Engineer: The surface this nanobody covers is a largely hydrophobic patch of helices, strands and loops, edged with polar residues, on an adipocyte-like fatty acid-binding protein from Branchiostoma.

The target is: MPFNIPEGKGTWKLTKHSDNYPEIMAKMGIPPQVQQVMKDAEVTMETTVSGKKLTNKRTILGRTTENTIILGEECEETDPNGTKRKVTCTLDGDTLVFVYPNHDGKGLEVRQTLRWEGDNTMRMEYKIGDLEGSAEMQKI

The starting nanobody is: QVQLQESGGGLVQPGGSLRLSCAASGSISNYLILGWYRQPPGKQREWVATIILEIGTVYADSVKGRFAISRDNAKNTVYLQMNDLKPEDTAVYYCNAREPFLGSWGQGTQVTVSS

Backbone model:
């Protein structure tokens, strides 16, 4: 049911991390000096939705990747360094649910949800093993 | 996932030097974060040094002025030059590449500083 997923193109900027973002980075072994760079990092996304096809062009600190996902099908995402990862995206109500069953090649499951709230807000939630966090994106 | 393999560890006397290498199975030029960590005997793994792409290098206080992290993108290799080694530097050393938080770890190379 794609009524809550707007067809067409949108451009989004990260405006907020969940309050536990520093804790998440610390548990991933990121030293405080690097954490500050990541907190300040500019993140933008360009989303294109057409039927079951989702294209996401993400830019972090000037580095851009683009990936296309077909809802309900196992797809392959490629990161800026050419690493390929299996992912399945499904729609659960108004929420897109991304599952990476083996994100690190060693059995680490990563889950991400994405949903639009009204015309101008997109919310992302993520779970990396036992670590959970979220982010808010605003339309620009 | 890039695969990482460290080498260059060994036994060295205090005051000596070693250069660790971390060979990657593919390109490292676009990784946001390249780093070295170490695990001393009986202790938790601790951060040593990091290259942040387009920003520079940062070091743990305990190694500043003695260690230098570098990379050679043409060889897909990260280095840790360790000078003026002390017994406290004894540890298994691991390299790590992240994009941006998740990434690959090497299997480690043992450095032992002892007379």

How should I read the results?

Analyst: Structures and binding effects alike are predictions from evaluating modelled interfaces, not measurements. Numbering is sequential along each chain, with no antibody scheme. Mutated residues are always the binder's and their contacts the target's. Each round is compared with the incumbent, the best design so far.

Engineer: We begin in CDR1 with phenylalanine in place of Leu32, which touches the target's Met38, Leu61 and Arg63.

Analyst: The modelled interaction is essentially unchanged, so the starting design stays. The ring keeps Met38 and Leu61 and exchanges Arg63 for Val37, apparently an even trade.

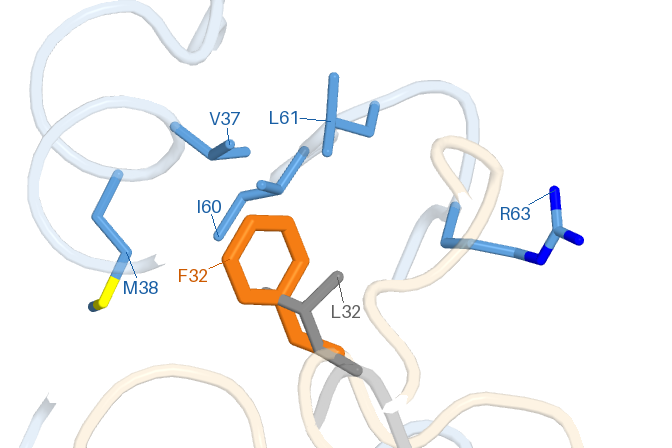
Phenylalanine in place of Leu32 near the target's Met38 and Leu61, with the old side chain gray, the new one orange and target residues blue. Only one of the repeated predictions is pictured each time, with dashes for its possible hydrogen bonds; only those that persist from model to model count as bonds in the text.

Engineer: Next come serine in place of Asn30, asparagine in place of Val58 and phenylalanine in place of Leu102. Asn30's backbone hydrogen-bonds to Arg63 and Asn81, Val58 grazes Gln33 and Val34, and Leu102 meets Met28, His103, Leu108 and Ile128.

Analyst: The modelled interaction gets much weaker. No reliable binding arrangement emerges, so contacts cannot tell us which mutation is responsible.

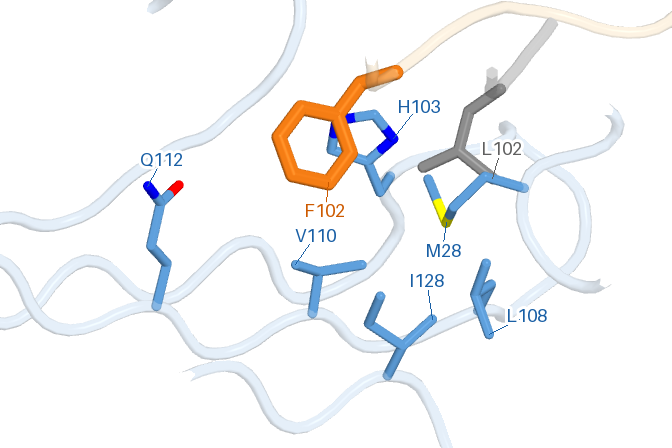
Phenylalanine in place of Leu102, with the target's Met28, His103, Leu108 and Ile128.

Engineer: What about asparagine in place of Ser27, tyrosine in place of Phe101 and phenylalanine in place of Leu102? Ser27 brushes Asn81, while Phe101, in CDR3, lies against Tyr21, Met25, Met28, Ile30 and Met38.

Analyst: The modelled interaction holds level, and the incumbent stays. Asn27 finds no lasting partner. Tyr101 hydrogen-bonds to Tyr21 but loses Met25 and Ile30, and Phe102 swaps Leu108 for Val110. Gains and losses may cancel.

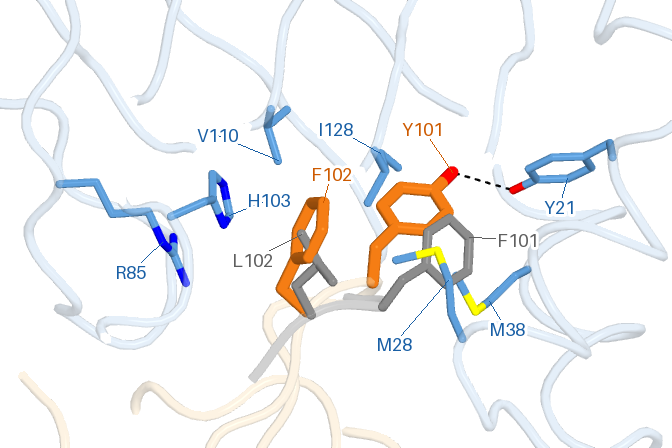
Tyrosine in place of Phe101 and phenylalanine in place of Leu102, near the target's Tyr21, Met28 and His103.

Engineer: Now threonine in place of Tyr31, which contacts Asn81 by packing and a backbone hydrogen bond, and tyrosine in place of Thr50, which rests on Val34.

Analyst: This pair makes the modelled interaction far weaker, with no dependable placement. A large ring at 50 might crowd the helix, but the loss at 31 could equally matter.

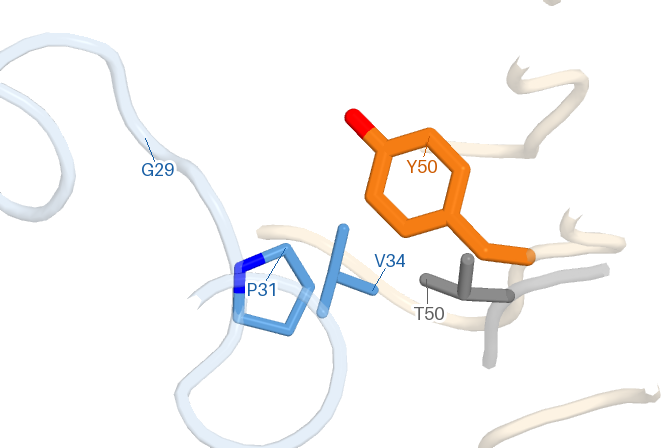
Tyrosine in place of Thr50 beside the target's Pro31 and Val34.

Engineer: Take valine in place of Ile52, leucine in place of Phe101 and isoleucine in place of Leu102. Ile52, in CDR2, touches Val34 and Val37; the others occupy the hydrophobic patch around Met28.

Analyst: The modelled interaction gets stronger, and all three enter the incumbent. Val52 touches Val37 and Met38, Leu101 meets Tyr21 and Met25, and Ile102 keeps His103, Leu108 and Ile128. Smaller side chains may let the loops settle better, since the binder's Leu32 now reaches Ile60. No single mutation can take the credit.

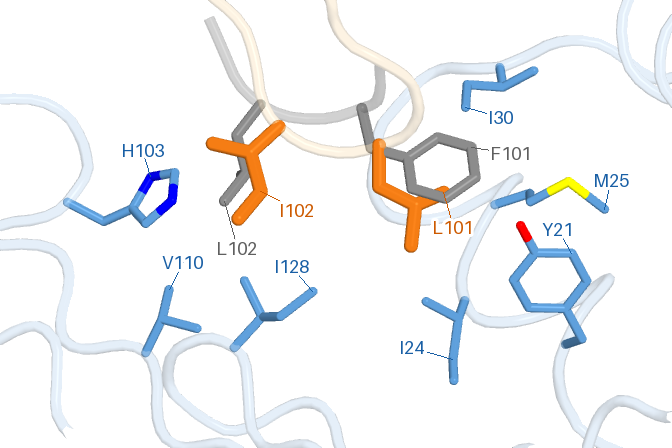
Leucine in place of Phe101 and isoleucine in place of Leu102, with the target's Tyr21, Met25, His103 and Ile128.

Engineer: Then alanine in place of Ser29, which has no stable contact, with phenylalanine in place of Leu32, now against Ile60, Leu61 and Arg63?

Analyst: Together they give a stronger modelled interaction and are carried forward. Ala29 only skims Arg63 and Asn81, while Phe32 spans Met38, Ala41, Ile60 and Leu61. The ring seems to bridge helix and strand. It made no difference earlier, so its value may depend on the accompanying changes.

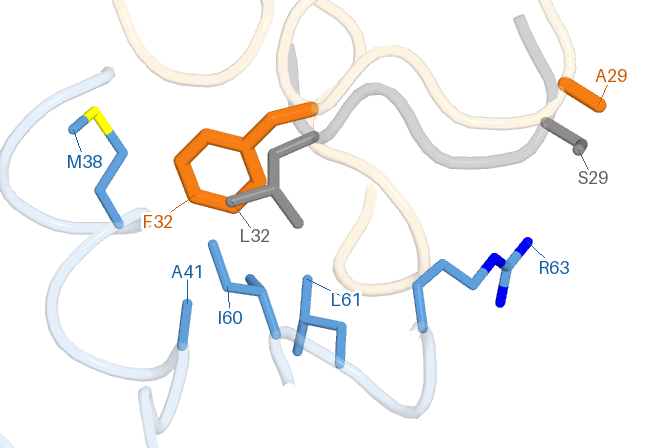
Phenylalanine in place of Leu32 and alanine in place of Ser29, with the target's Met38, Ala41, Ile60, Leu61 and Arg63.

Engineer: Consider glutamate in place of Ala29, at the edge by Arg63, and lysine in place of Arg98, which hydrogen-bonds to Met28's backbone and leans on Ile30.

Analyst: The modelled interaction weakens sharply, and the binder finds no convincing position. Lysine keeps the charge but may not reproduce arginine's reach and hydrogen bonding. The glutamate could also be responsible.

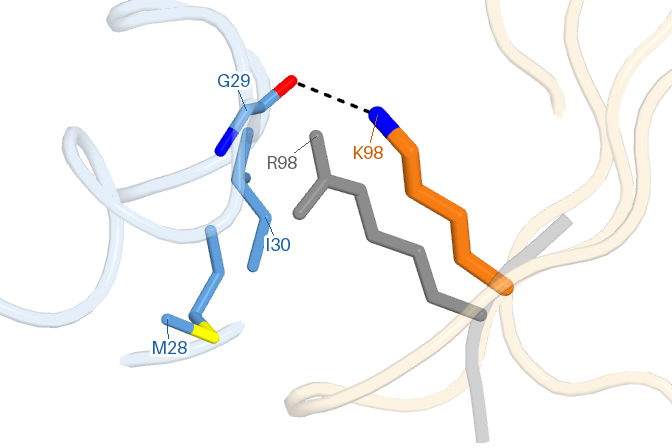
Lysine in place of Arg98 by the target's Met28, Gly29 and Ile30.

Engineer: And leucine in place of Ile33, which touches only Met38?

Analyst: The modelled interaction strengthens, making this the incumbent. Leu33 reaches Ile30 and Val34 as well as Met38. Leucine is the same size but branches farther from the backbone, which probably fits this hydrophobic spot better.

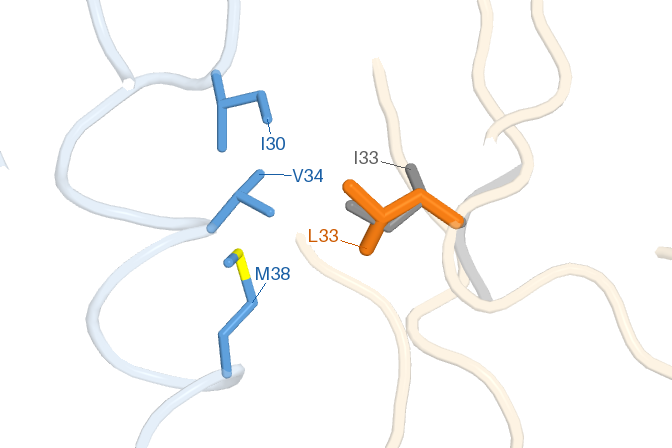
Leucine in place of Ile33 among the target's Ile30, Val34 and Met38.

Engineer: Next are methionine in place of Phe32, tryptophan in place of Leu33 and leucine in place of Val52. The first two share Met38 among their hydrophobic partners, and Val52 touches Val37.

Analyst: The result is a far weaker modelled interaction. Met32 loses Met38 and Ala41, Trp33 keeps leucine's partners, and Leu52 adds Val34 and Met38. The added bulk may displace CDR1, since the binder's Asn30 loses its backbone bond to Asn81.

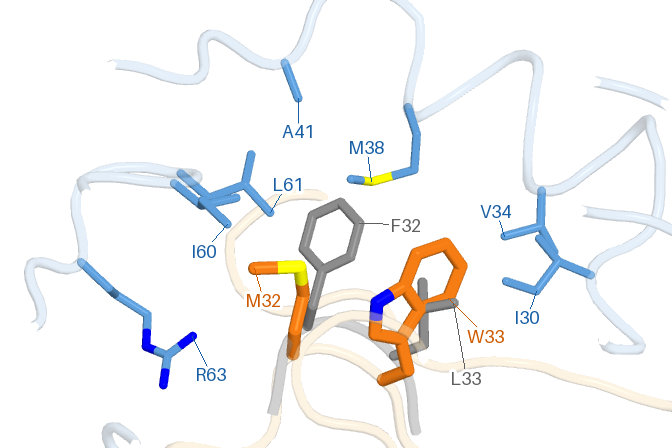
Methionine in place of Phe32 and tryptophan in place of Leu33, near the target's Val34, Met38 and Leu61.

Engineer: What happens with glutamine in place of Tyr31, which lies on Asn81, and valine in place of Arg98, the partner of Met28 and Ile30?

Analyst: The modelled interaction gets much weaker, leaving no trustworthy complex to inspect. Valine's side chain cannot hydrogen-bond, and glutamine lacks tyrosine's flat face, so either could contribute.

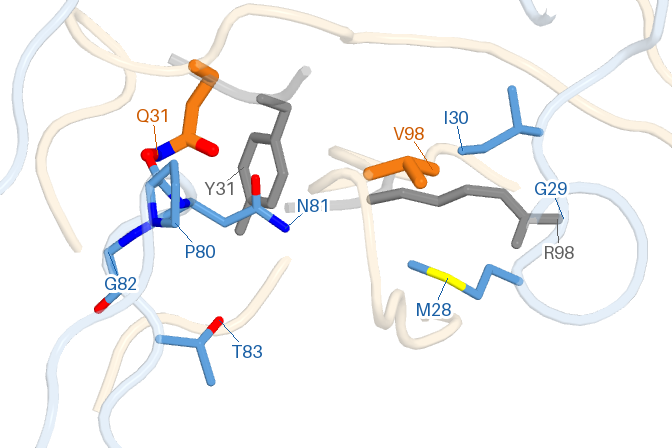
Glutamine in place of Tyr31 and valine in place of Arg98, with the target's Asn81, Met28 and Ile30.

Engineer: Suppose we have only leucine in place of Phe32, which covers Met38, Ala41, Ile60 and Leu61.

Analyst: The modelled interaction gets weaker. Leucine loses Ala41 and merely brushes the rest. This isolates the ring's contribution in the incumbent, where it probably fills space that leucine cannot.

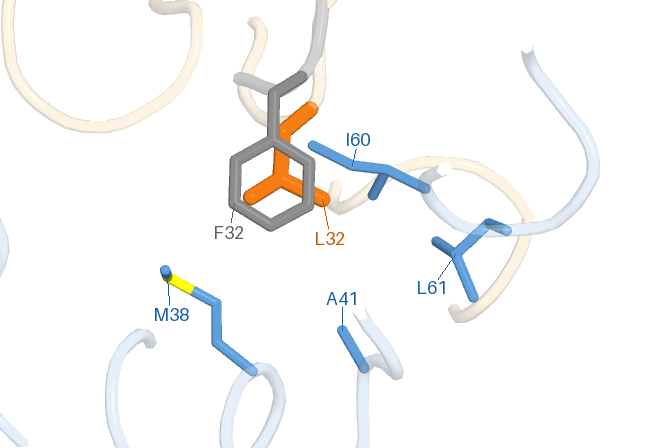
Leucine in place of Phe32 facing the target's Met38, Ala41, Ile60 and Leu61.

Engineer: How about threonine in place of Ser27, which grazes Asn81, and isoleucine in place of Leu33, which meets Ile30, Val34 and Met38?

Analyst: We get a much weaker modelled interaction. Thr27 settles against Asn81, but Ile33 retains only Met38, and the binder's Asn30 loses hydrogen bonds to Arg63 and Asn81. That fits the earlier preference for leucine, though threonine may add to the loss.

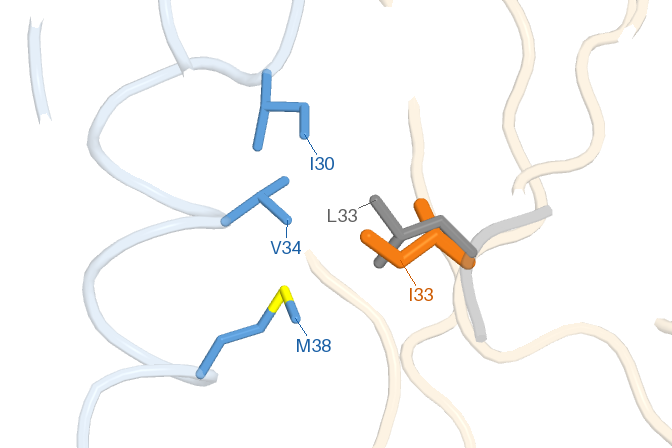
Isoleucine in place of Leu33 by the target's Ile30, Val34 and Met38.

Engineer: Now isoleucine in place of Tyr31, whose only partner is Asn81.

Analyst: That alone weakens the modelled interaction greatly. Ile31 still touches Asn81, but neighbouring Asn30 on the binder loses its bonds to Pro80's backbone and Asn81. Tyrosine may hold CDR1 in shape, doing more than its own contact suggests.

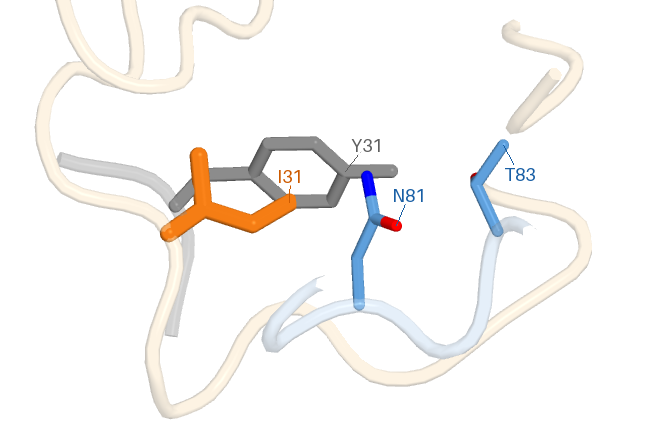
Isoleucine in place of Tyr31 beside the target's Asn81 and Thr83.

Engineer: And tyrosine in place of Leu33, in its niche between Ile30, Val34 and Met38?

Analyst: The modelled interaction becomes far weaker. Tyr33 keeps Ile30 and Val34 but loses Met38, and the binder's Phe32 leaves Ala41. A rigid ring is probably too long for this spot and shifts its neighbours.

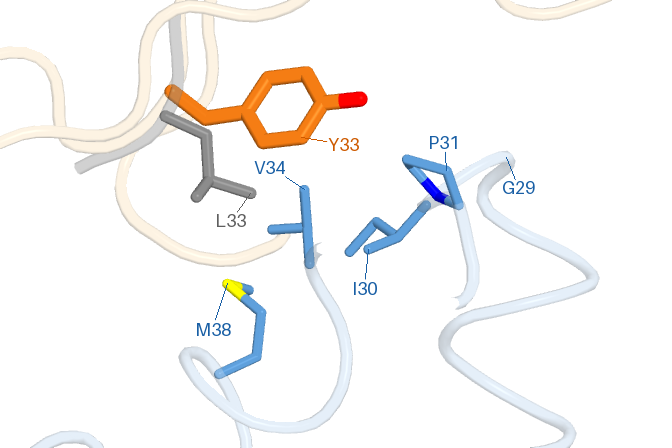
Tyrosine in place of Leu33 near the target's Ile30, Val34 and Met38.

Engineer: Take isoleucine in place of Tyr31, beside Asn81, with histidine in place of Pro100, which rests on Ile60.

Analyst: Again the modelled interaction is much weaker. His100 hydrogen-bonds to Tyr21 and touches Met38, and Ile31 keeps Asn81, but the same Asn30 bonds disappear. Ile31 alone brings a large loss, so histidine's own effect is unclear.

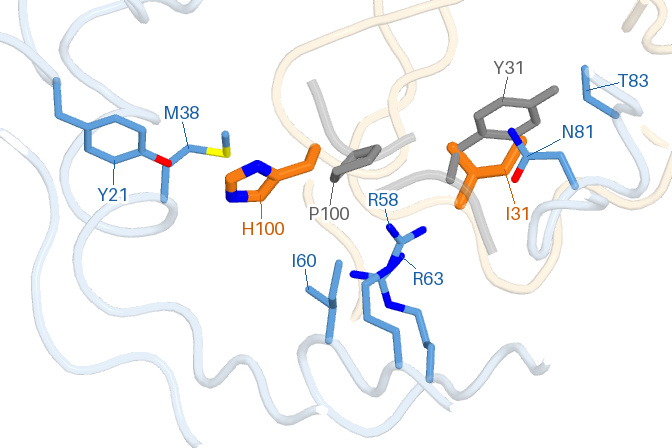
Histidine in place of Pro100 and isoleucine in place of Tyr31, with the target's Tyr21, Met38, Ile60 and Asn81.

Engineer: Next, glycine in place of Asn30, leucine in place of Phe32 and glutamine in place of Glu54. Asn30 hydrogen-bonds to Arg63, Pro80 and Asn81, Phe32 bridges Met38 and Leu61, and Glu54 forms a salt bridge with Arg63.

Analyst: The modelled interaction weakens. Gly30 and Gln54 make only glancing contacts, and Leu32 holds just Ile60 and Leu61. Losing polar bonds plausibly costs something, but Leu32 alone gives a comparable decline.

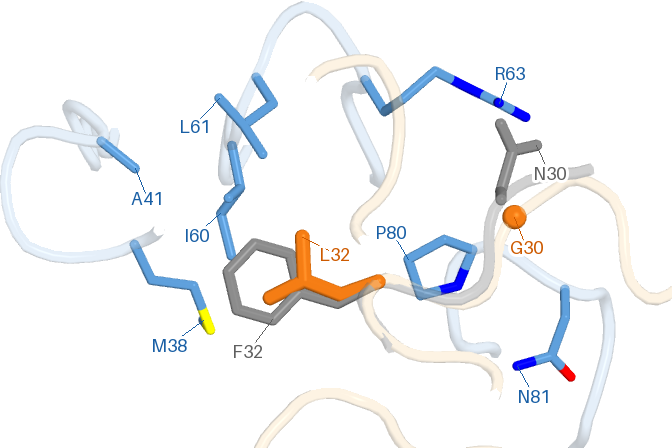
Leucine in place of Phe32 and glycine in place of Asn30, with the target's Ile60, Leu61, Arg63 and Asn81.

Engineer: What of threonine in place of Ile55, glycine in place of Pro100 and leucine in place of Ile102? Ile55 covers Val37, Asp40, Ala41 and Leu61, Pro100 touches Ile60, and Ile102 meets His103, Leu108 and Ile128.

Analyst: They leave the modelled interaction far weaker. Thr55 has no persistent contact, Gly100 just skims Met38, and Leu102 trades Leu108 for Val110. Lost hydrophobic surface and a looser CDR3 are plausible causes, though the mutations cannot be separated.

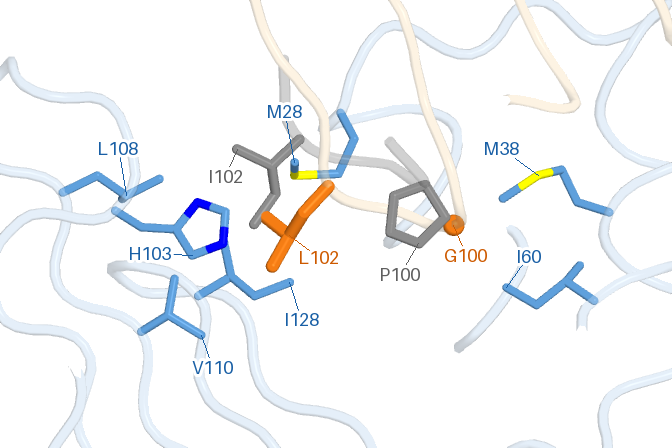
Leucine in place of Ile102 and glycine in place of Pro100, with the target's Met38, Ile60, His103 and Ile128.

Engineer: Which design comes out best overall?

Analyst: The incumbent from round eight, carrying Ala29, Phe32, Leu33, Val52, Leu101 and Ile102. Its modelled interaction is far stronger than the starting design's, and the interface is confidently predicted.

Its sequence is: QVQLQESGGGLVQPGGSLRLSCAASGSIANYFLLGWYRQPPGKQREWVATIVLEIGTVYADSVKGRFAISRDNAKNTVYLQMNDLKPEDTAVYYCNAREPLIGSWGQGTQVTVSS

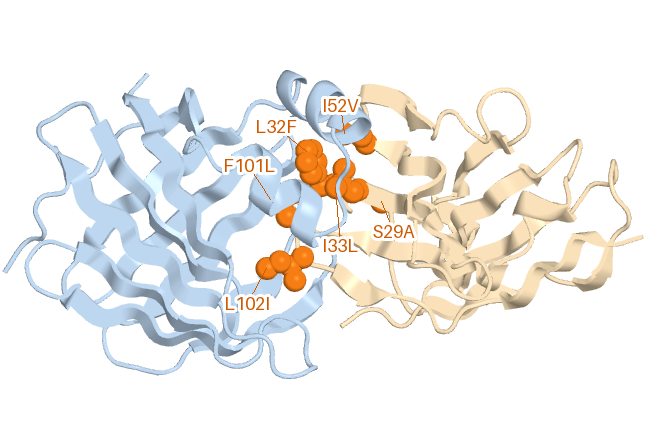
The final complex, with the target pale blue, the binder pale orange and side chains that differ from the start as orange spheres.

Engineer: So what does this target want from a binder?

Analyst: The predictions favor closely fitted hydrophobic side chains in the centre. The clearest evidence is in the binder's CDR1: tyrosine at 31 beside the target's Asn81, phenylalanine at 32 between Met38 and Leu61, and leucine at 33 against Ile30, Val34 and Met38. Aliphatic residues at binder positions 52, 55, 101 and 102 extend that packing, though they are tested only in combinations.

Around the rim, the favored design keeps polar partners: its Asn30 and Glu54 engage the target's Arg63, its Arg98 bonds to Met28's backbone, and its Glu99 pairs with Arg58. Their individual contributions remain uncertain.

The predictions argue against replacing Tyr31, shrinking Phe32, or putting isoleucine or a large ring at 33, and they suggest caution with Arg98 and Pro100. A new contact is little use here if it costs the neighbouring residues theirs.